# Fitting a nanobody to a TPM domain

How does a binder hold on to a surface where charged and oily side chains lie close together? Charged groups need partners to make up for any water they shed, while nonpolar groups need a close fit. This is the problem posed by a largely helical site on our target, a TPM domain-containing protein from Bacteroidota.

Target sequence: MAKDSLTEQERKAVIAAIEDAELATSGEIRVHLESHCKGDHLDRAAELFTMLKMHKTELRNGVLFYLALKDHKFAILGDKGINEKVPDHFWEDIRDHMQGLFREGKLAQGLSEGIRMAGEQLKAHFPYQKNDRNELSDDISFGQ

Starting nanobody: EVQLVESGGGLVQAGGSLRLSCVASGIIFRNFEKAWYRQPPGNERDWVATIVGGSTEYADSVKGRFTVSRDNAKNTLYLQMNSLEPEDTATYYCWDDYNEIWGQGTLVTVSS

Predicted starting complex, target first:
């Protein structure tokens, strides 16, 4: 099961990275892990983005990290708002960084560092105003 | 800039079939939500079908008769319409949720 791919400590570390990245931004970050992706992983990530209502942020600044663990595939999907703001090659740079860590078996570290990199852009472009707590879960979701 | 262009509309007899196409130009065509809507004469625009990734959903009035599909290599969204009825007469629009844009529409007229 995809949930067992992270220890409890590793899950808490990833959740803490999400919470830290979202602290100073109105942007939302989610992680979805599953074992297998039948067909195209970008198609699956887009389905999940919609199912998790990540397109519902006012500023279109949601970011989904999707992993099909046993298929060794992953995707990072940013919504239109954040995509229009990030530097050239930004998502490619994050993917390359995370891929390097994943190849070393460092799943939680790769996720946490990718989340931090996305969070820096969210903070820079979508700074959080007072009193706002996100309405989307900061948690990790798991597929089969 | 991204533009959507529908084609394939026309006049068809009840019971017939048409295949509509919606070609996207411009920036990378992602797997985000795309949809078909239709606007019958004198009425509001109604949802017909949605595709996101590999998943599809249909309005009850078209289930079993219409099929939405996508060819990412050609940046093209399709609507195969079978067993057409006069009530399917409408201008059909494609919608791209990521860019929040509509096509200009293609008219489908179904005669009895």
């Amino acid at each position: 099961m995809a949930k067992d791919s992270l220890t409890e400590q590793e899950r808490k570390a990833v959740i803490a990275a999400i919470e830290d990245a979202e602290l100073a931004t109105s942007g939302e970050i989610r992680v979805h892990l599953e074992s297998h992706c039948k067909g195209d992983h970008l198609d699956r990530a887009a389905e999940l983005f919609t199912m998790l209502k990540m397109h519902k942020t006012e500023l279109r600044n949601g970011v989904l990290f999707y992993l099909a663990l046993k298929d060794h595939k992953f995707a990072i999907l940013g919504d239109k708002g954040i995509n229009e703001k990030v530097p050239d090659h930004f998502w490619e740079d994050i993917r390359d960084h995370m891929q390097g860590l994943f190849r070393e078996g460092k799943l939680a570290q790769g996720l946490s560092e990718g989340i931090r990199m996305a969070g820096e852009q969210l903070k820079a472009h979508f700074p959080y105003q007072k009193n706002d707590r996100n309405e989307l879960s900061d948690d990790i979701s798991f597929g089969q | 800039e991204v533009q959507l262009v529908e084609s394939g509309g026309g006049l068809v007899q009840a019971g017939g079939s048409l295949r509509l196409s919606c070609v996207a130009s411009g920036i990378i065509f992602r797997n985000f939500e795309k949809a078909w809507y239709r606007q019958p004469p004198g009425n509001e625009r109604d949802w017909v079908a949605t595709i996101v990734g590999g998943s599809t959903e249909y309005a009850d009035s078209v289930k079993g008769r219409f099929t939405v599909s996508r060819d990412n290599a050609k940046n093209t969204l399709y609507l195969q319409m079978n067993s057409l009825e006069p009530e399917d007469t409408a201008t059909y629009y494609c919608w791209d949720d990521y860019n929040e844009i509509w096509g200009q529409g293609t008219l489908v007229t179904v005669s009895s």

Nothing here is measured: both the structures and the outcomes come from a structure prediction model. Residues are numbered sequentially along each chain, without an antibody numbering scheme. Every substitution is in the nanobody, and each mutant is built on the best design so far and compared with it.

## Mutant 1

What happens when CDR3 loses an aromatic ring through Tyr98 to Asn?

Result: The modelled interaction gets weaker, so Tyr98 stays. It lies against target Lys80 and hydrogen-bonds to target Asn83, while its backbone bonds to target Arg60. The mutant has no reliable placement, perhaps because Asn is too short to replace the ring and its hydroxyl.

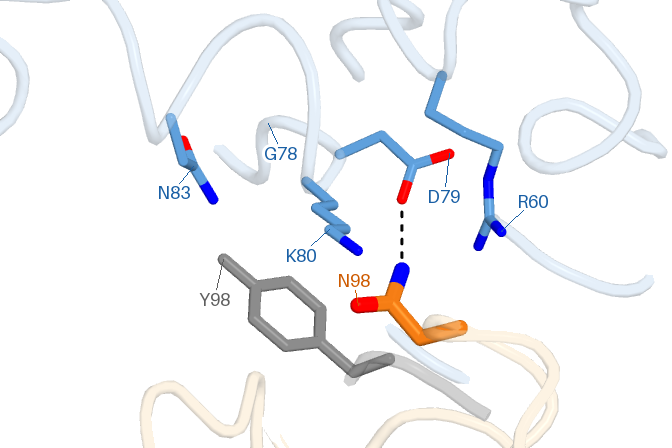
Tyr98 to Asn near target Arg60, Lys80 and Asn83, with the old side chain gray, the new one orange and target residues blue. Throughout, dashed lines are the polar contacts of just the one model drawn; the text counts only contacts that most of the models share.

## Mutant 2

How does Glu100 to Phe, also in CDR3, fare?

Result: It is predicted to be deleterious and is dropped. Glu100 forms a salt bridge with target Arg60, which an uncharged ring cannot do. That loss may explain why the model cannot place this mutant with confidence.

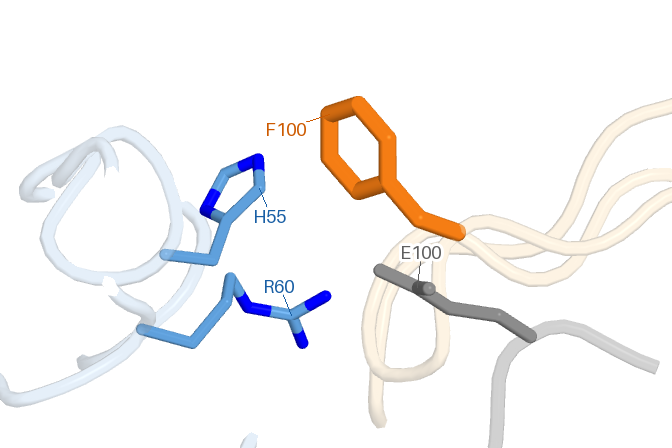
Glu100 to Phe, shown with target His55 and Arg60.

## Mutant 3

What comes of slightly enlarging neighbouring CDR2 residues, with Val52 to Ile and Gly53 to Ser?

Result: The pair scores below the starting design. Val52 rests on target Ala46, and Gly53 just grazes target Asp43, Ala46 and Glu47. The mutant finds no convincing fit. Crowding against the helix is plausible, but either substitution could be responsible.

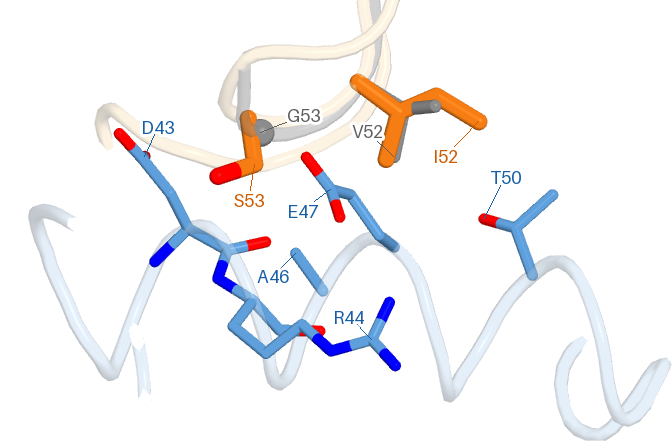
Val52 to Ile and Gly53 to Ser, overlaid on the earlier pose beside target Asp43, Ala46 and Glu47.

## Mutant 4

Does reversing a CDR2 charge, Glu57 to Lys, help or hurt?

Result: This mutant is a better predicted binder and becomes the best design so far. Neither residue makes a lasting contact with the target, so contacts do not explain the gain. A longer-range attraction to the target's acidic groups is only a possibility.

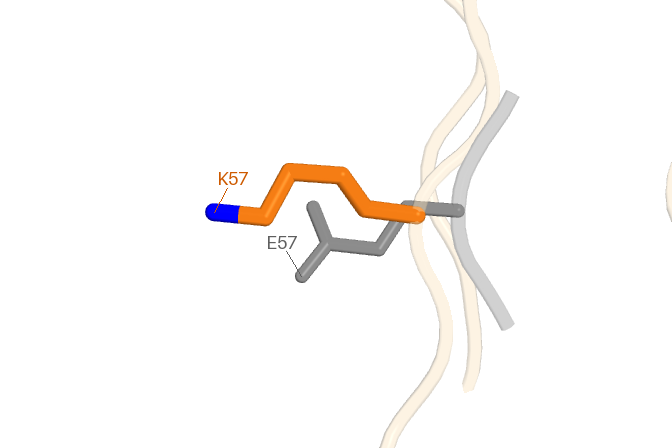
Glu57 to Lys, with no target residue near enough to draw.

## Mutant 5

With Lys57 carried forward, what does Tyr98 to Asp do in CDR3?

Result: The modelled interface deteriorates sharply. Tyr98 packs against target Lys80 and hydrogen-bonds to target Asn83, whereas the Asp mutant cannot be placed reliably. An acid might seem a natural partner for lysine, but the ring's reach and surface appear to matter more.

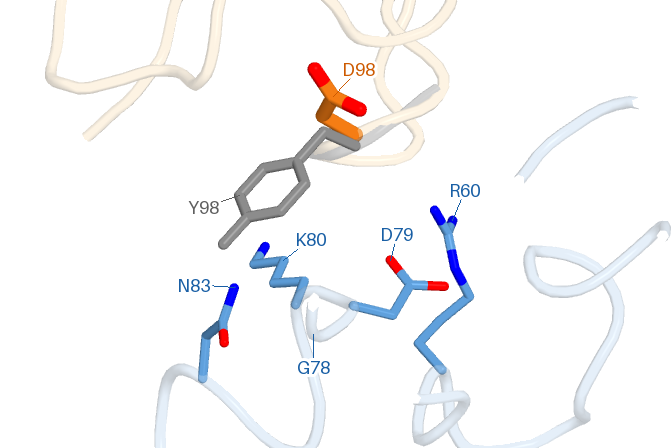
Tyr98 to Asp, overlaid on the earlier pose near target Arg60, Asp79, Lys80 and Asn83.

## Mutant 6

What is the effect of removing a small CDR2 side chain, Ser55 to Gly?

Result: The modelled interaction gets much weaker. Ser55 nestles against target Glu47 and hydrogen-bonds to it through both backbone and side chain. Gly has no hydroxyl and makes a loop more flexible, and either could explain why no dependable pose emerges.

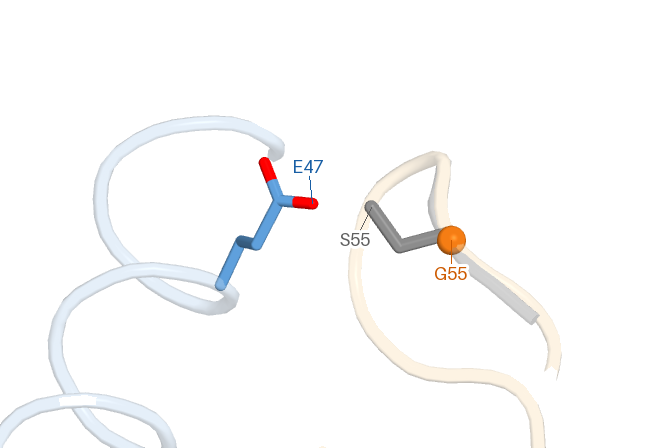
Ser55 to Gly beside target Glu47.

## Mutant 7

How does the model respond to Glu33 to Asp, which keeps a CDR1 charge on a shorter side chain?

Result: The mutant scores far below the best design so far. Glu33 only brushes target Thr50 and His55, yet with Asp the nanobody's placement becomes uncertain. Such light contact does not account for so large a loss.

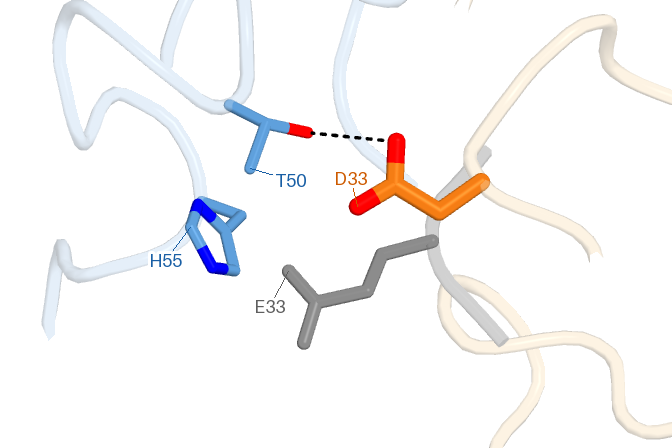
Glu33 to Asp, shown with target Thr50 and His55.

## Mutant 8

What if a CDR2 hydroxyl becomes an amide, through Ser55 to Asn?

Result: This is a poorer predicted binder, and Ser55 stays. Asn keeps the packing and backbone hydrogen bond with target Glu47 but loses the side-chain bond. Nanobody Glu100 also stops packing against target Arg60. Taken with the Gly mutant, this suggests that serine's hydroxyl suits the target's carboxylate.

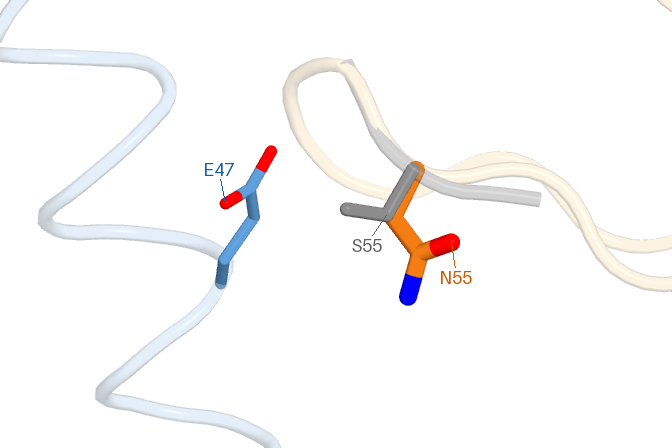
Ser55 to Asn next to target Glu47.

## Mutant 9

How do Gly54 to Gln in CDR2 and Tyr98 to Ile in CDR3 fare together?

Result: They are predicted to be strongly deleterious. Beforehand, the Gly54 backbone bonds to target Glu47, and Tyr98 engages target Lys80 and Asn83. Afterwards there is no trustworthy pose. Losing Tyr98 fits the earlier setbacks, but its share cannot be separated from that of Gln54.

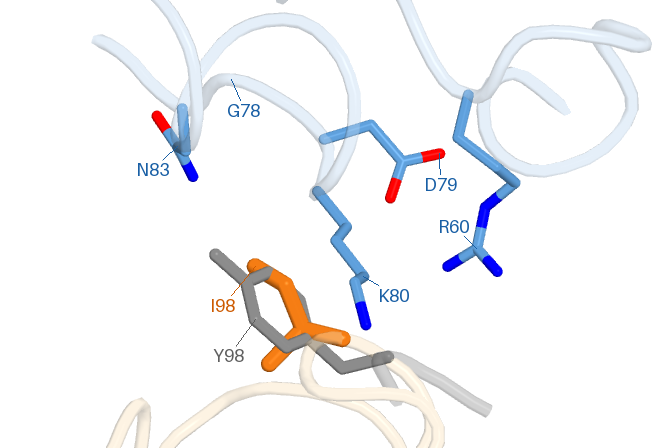
Tyr98 to Ile near target Arg60, Lys80 and Asn83.

## Mutant 10

What follows from trading a CDR1 ring for an acid, Phe29 to Asp?

Result: The modelled interface improves, and Asp29 is kept. Phe29 leans on target Leu77, while Asp has no steady partner on the target. Elsewhere, nanobody Asn99 gains a hydrogen bond to target Lys80, so the benefit may come indirectly from a shift in how the loops sit.

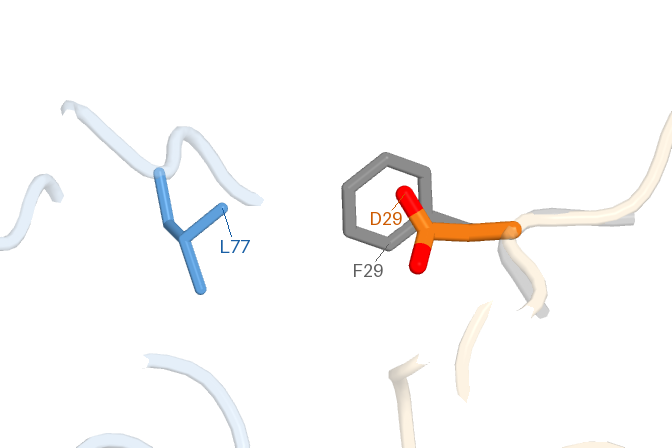
Phe29 to Asp beside target Leu77.

## Mutant 11

What about combining Phe32 to Leu in CDR1 with Asp97 to Gln in CDR3?

Result: The modelled interaction gets stronger, and both are carried forward. Phe32 contacts target Phe49, Leu77 and Asp79, whereas the smaller Leu settles on target Ala46 and Phe49. Asp97 has a salt bridge and backbone hydrogen bond to target Arg60, which Gln exchanges for packing against target His55.

Nanobody Tyr98 regains a backbone bond to target Arg60 and stops packing against target Asp79. The new arrangement apparently outweighs the lost salt bridge, though neither substitution can be credited alone.

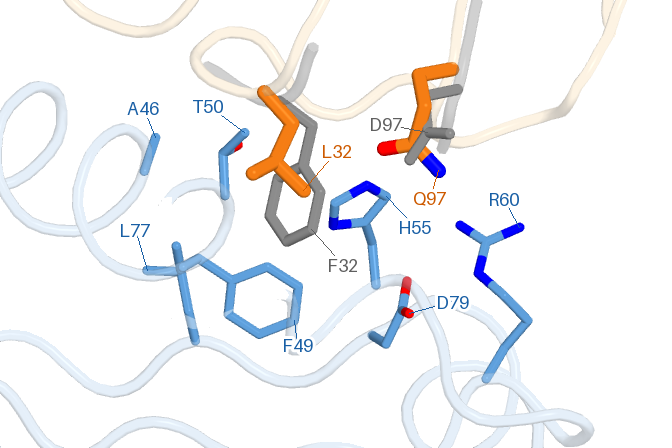
Phe32 to Leu and Asp97 to Gln among target Ala46, Phe49, His55, Arg60, Leu77 and Asp79.

## Mutant 12

Which way does a positive charge in CDR1, from Asn31 to Lys, move the prediction?

Result: The mutant scores below the best design so far. Asn31 touches target Leu42 and hydrogen-bonds to target Asp43. Lys instead lies along target Phe49 and Leu77 and bonds to the backbone of target Gly78.

Nanobody Arg30 gains salt bridges to target Asp40 and Asp43 and packs against target Leu42. However, nanobody Leu32, Ser55 and Gln97 lose their packing with target Ala46, Glu47 and His55, respectively. The new contacts seem not to repay the disturbed fit.

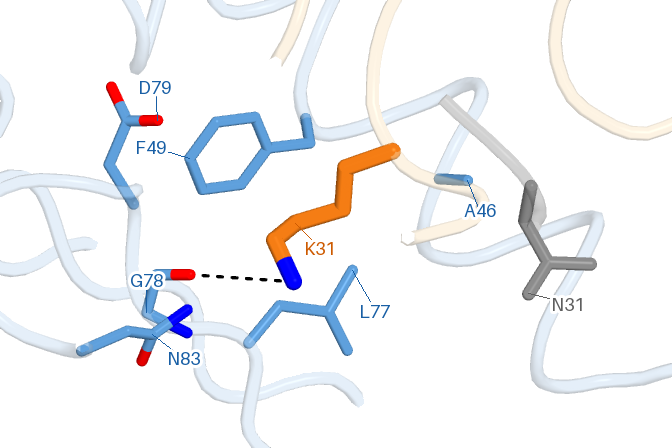
Asn31 to Lys near target Phe49, Leu77 and Gly78, with the old binder overlaid on the new pose.

## Mutant 13

What happens if Asn31 to Lys comes with Leu32 to Phe, restoring that CDR1 ring?

Result: The modelled interface deteriorates, and neither is kept. Lys31 touches target Leu42 as Asn does, but lacks the hydrogen bond to target Asp43. Phe32 keeps contact with target Phe49 and swaps target Ala46 for Leu77. Both Lys31 mutants lose Asn's hydrogen bond, a plausible shared cause, while the effect of Phe alone remains unknown.

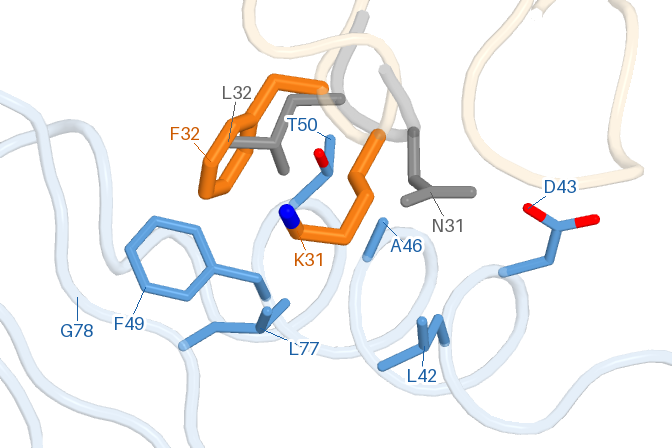
Asn31 to Lys and Leu32 to Phe among target Leu42, Asp43, Ala46, Phe49 and Leu77.

## Mutant 14

How does Tyr98 to Asp fare now that its CDR3 neighbour is Gln97?

Result: It again gives a far poorer predicted binder. Tyr98's contacts with target Arg60, Lys80 and Asn83 give way to an uncertain placement. The preference for tyrosine seems to survive the changes around it.

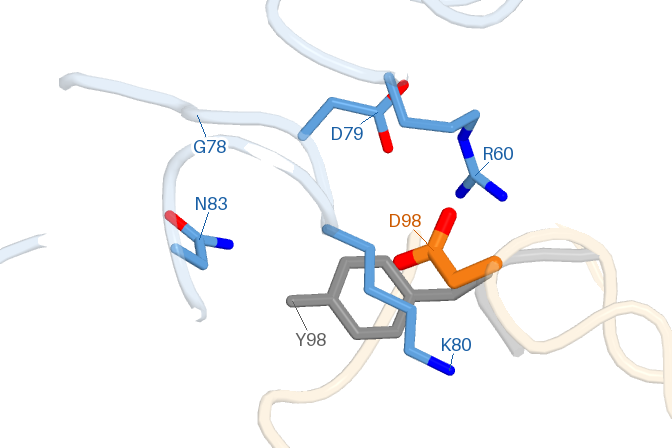
Tyr98 to Asp, overlaid on the earlier pose beside target Arg60, Lys80 and Asn83.

## Mutant 15

What does removing a CDR1 charge with Lys34 to Thr do?

Result: The substitution is predicted to be deleterious, so Lys34 stays. Neither side chain holds a contact with the target, which leaves the loss unexplained.

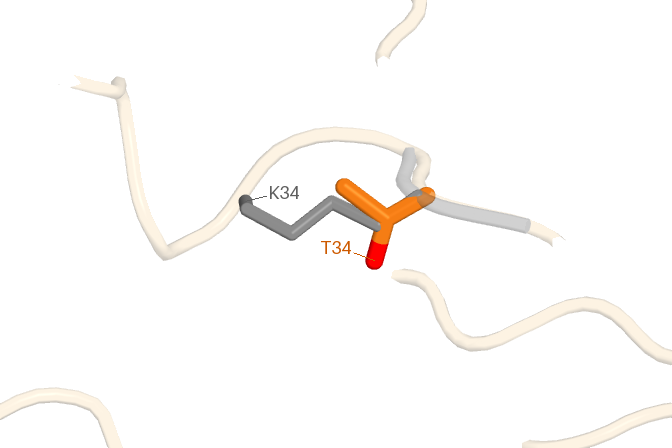
Lys34 to Thr, with no target residue close enough to show.

## Mutant 16

Is Ile28 to Thr, which makes CDR1 more polar, a gain or a loss?

Result: The modelled interaction gets weaker, and Ile28 is retained. Neither residue touches the target consistently, so contacts offer no explanation, although Ile might help shape the loop.

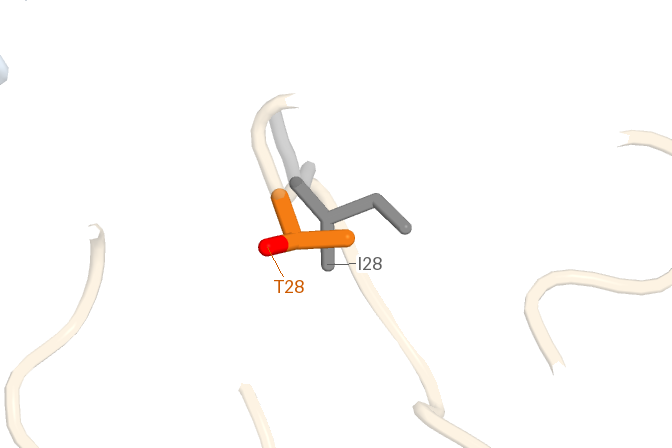
Ile28 to Thr, with no target residue within drawing range.

## Mutant 17

What happens when CDR2 gains a ring through Gly53 to Tyr?

Result: The mutant scores far below the best design so far. Gly53 skims target Asp43, Ala46 and Glu47, and with Tyr the model finds no convincing fit. There is probably little room against the helix, which would also fit the earlier mutant carrying Ser53.

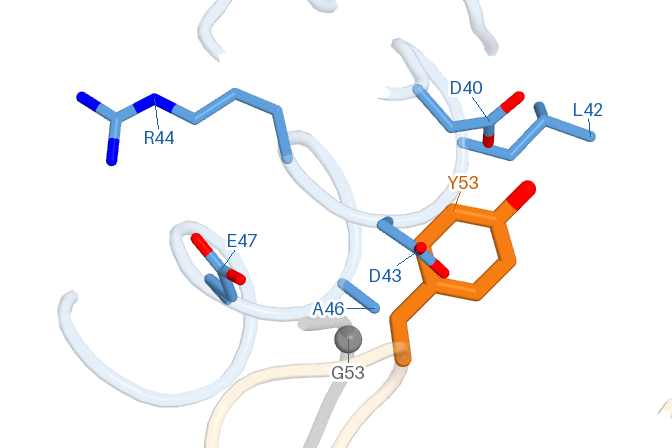
Gly53 to Tyr, overlaid on the earlier pose near target Asp43, Ala46 and Glu47.

## The final design

The best design overall is mutant 11, which carries Phe29 to Asp, Phe32 to Leu, Glu57 to Lys and Asp97 to Gln. It scores far above the start, and its interface is predicted with moderate confidence.

Final nanobody: EVQLVESGGGLVQAGGSLRLSCVASGIIDRNLEKAWYRQPPGNERDWVATIVGGSTKYADSVKGRFTVSRDNAKNTLYLQMNSLEPEDTATYYCWDQYNEIWGQGTLVTVSS

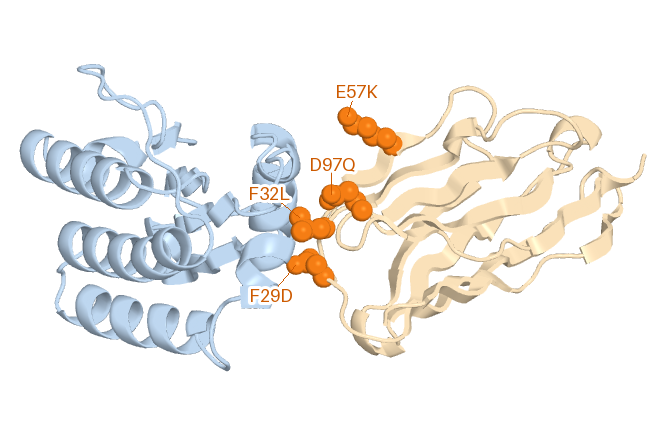
The whole final complex, with the target pale blue, the binder pale orange and side chains that differ from the start as orange spheres.

## What this target wants

Along the target's acidic helix, the predictions favor compact residues and well-placed hydrogen bonds. Nanobody Asn31 and framework Arg70 pair with target Asp43, while nanobody Ser55 and the Gly54 backbone bond to target Glu47. Modest nonpolar side chains cover the oily patch, with nanobody Leu32 on target Ala46 and Phe49, and nanobody Val52 on the same alanine.

In CDR3, they favor Tyr98, whose ring and hydroxyl suit target Lys80 and Asn83, and acidic Glu100 opposite target Arg60. Nanobody amides complete this region, with Asn99 bonding to target Lys80 and Gln97 resting on target His55, though the gain from Gln97 is seen only together with Leu32. Away from steady contact, the model prefers Ile28, Asp29, Lys34 and Lys57 in the nanobody.

The predictions argue against replacing nanobody Tyr98 with a small polar residue, adding bulk at Gly53, removing the Ser55 hydroxyl, shortening Glu33 or putting Lys at position 31.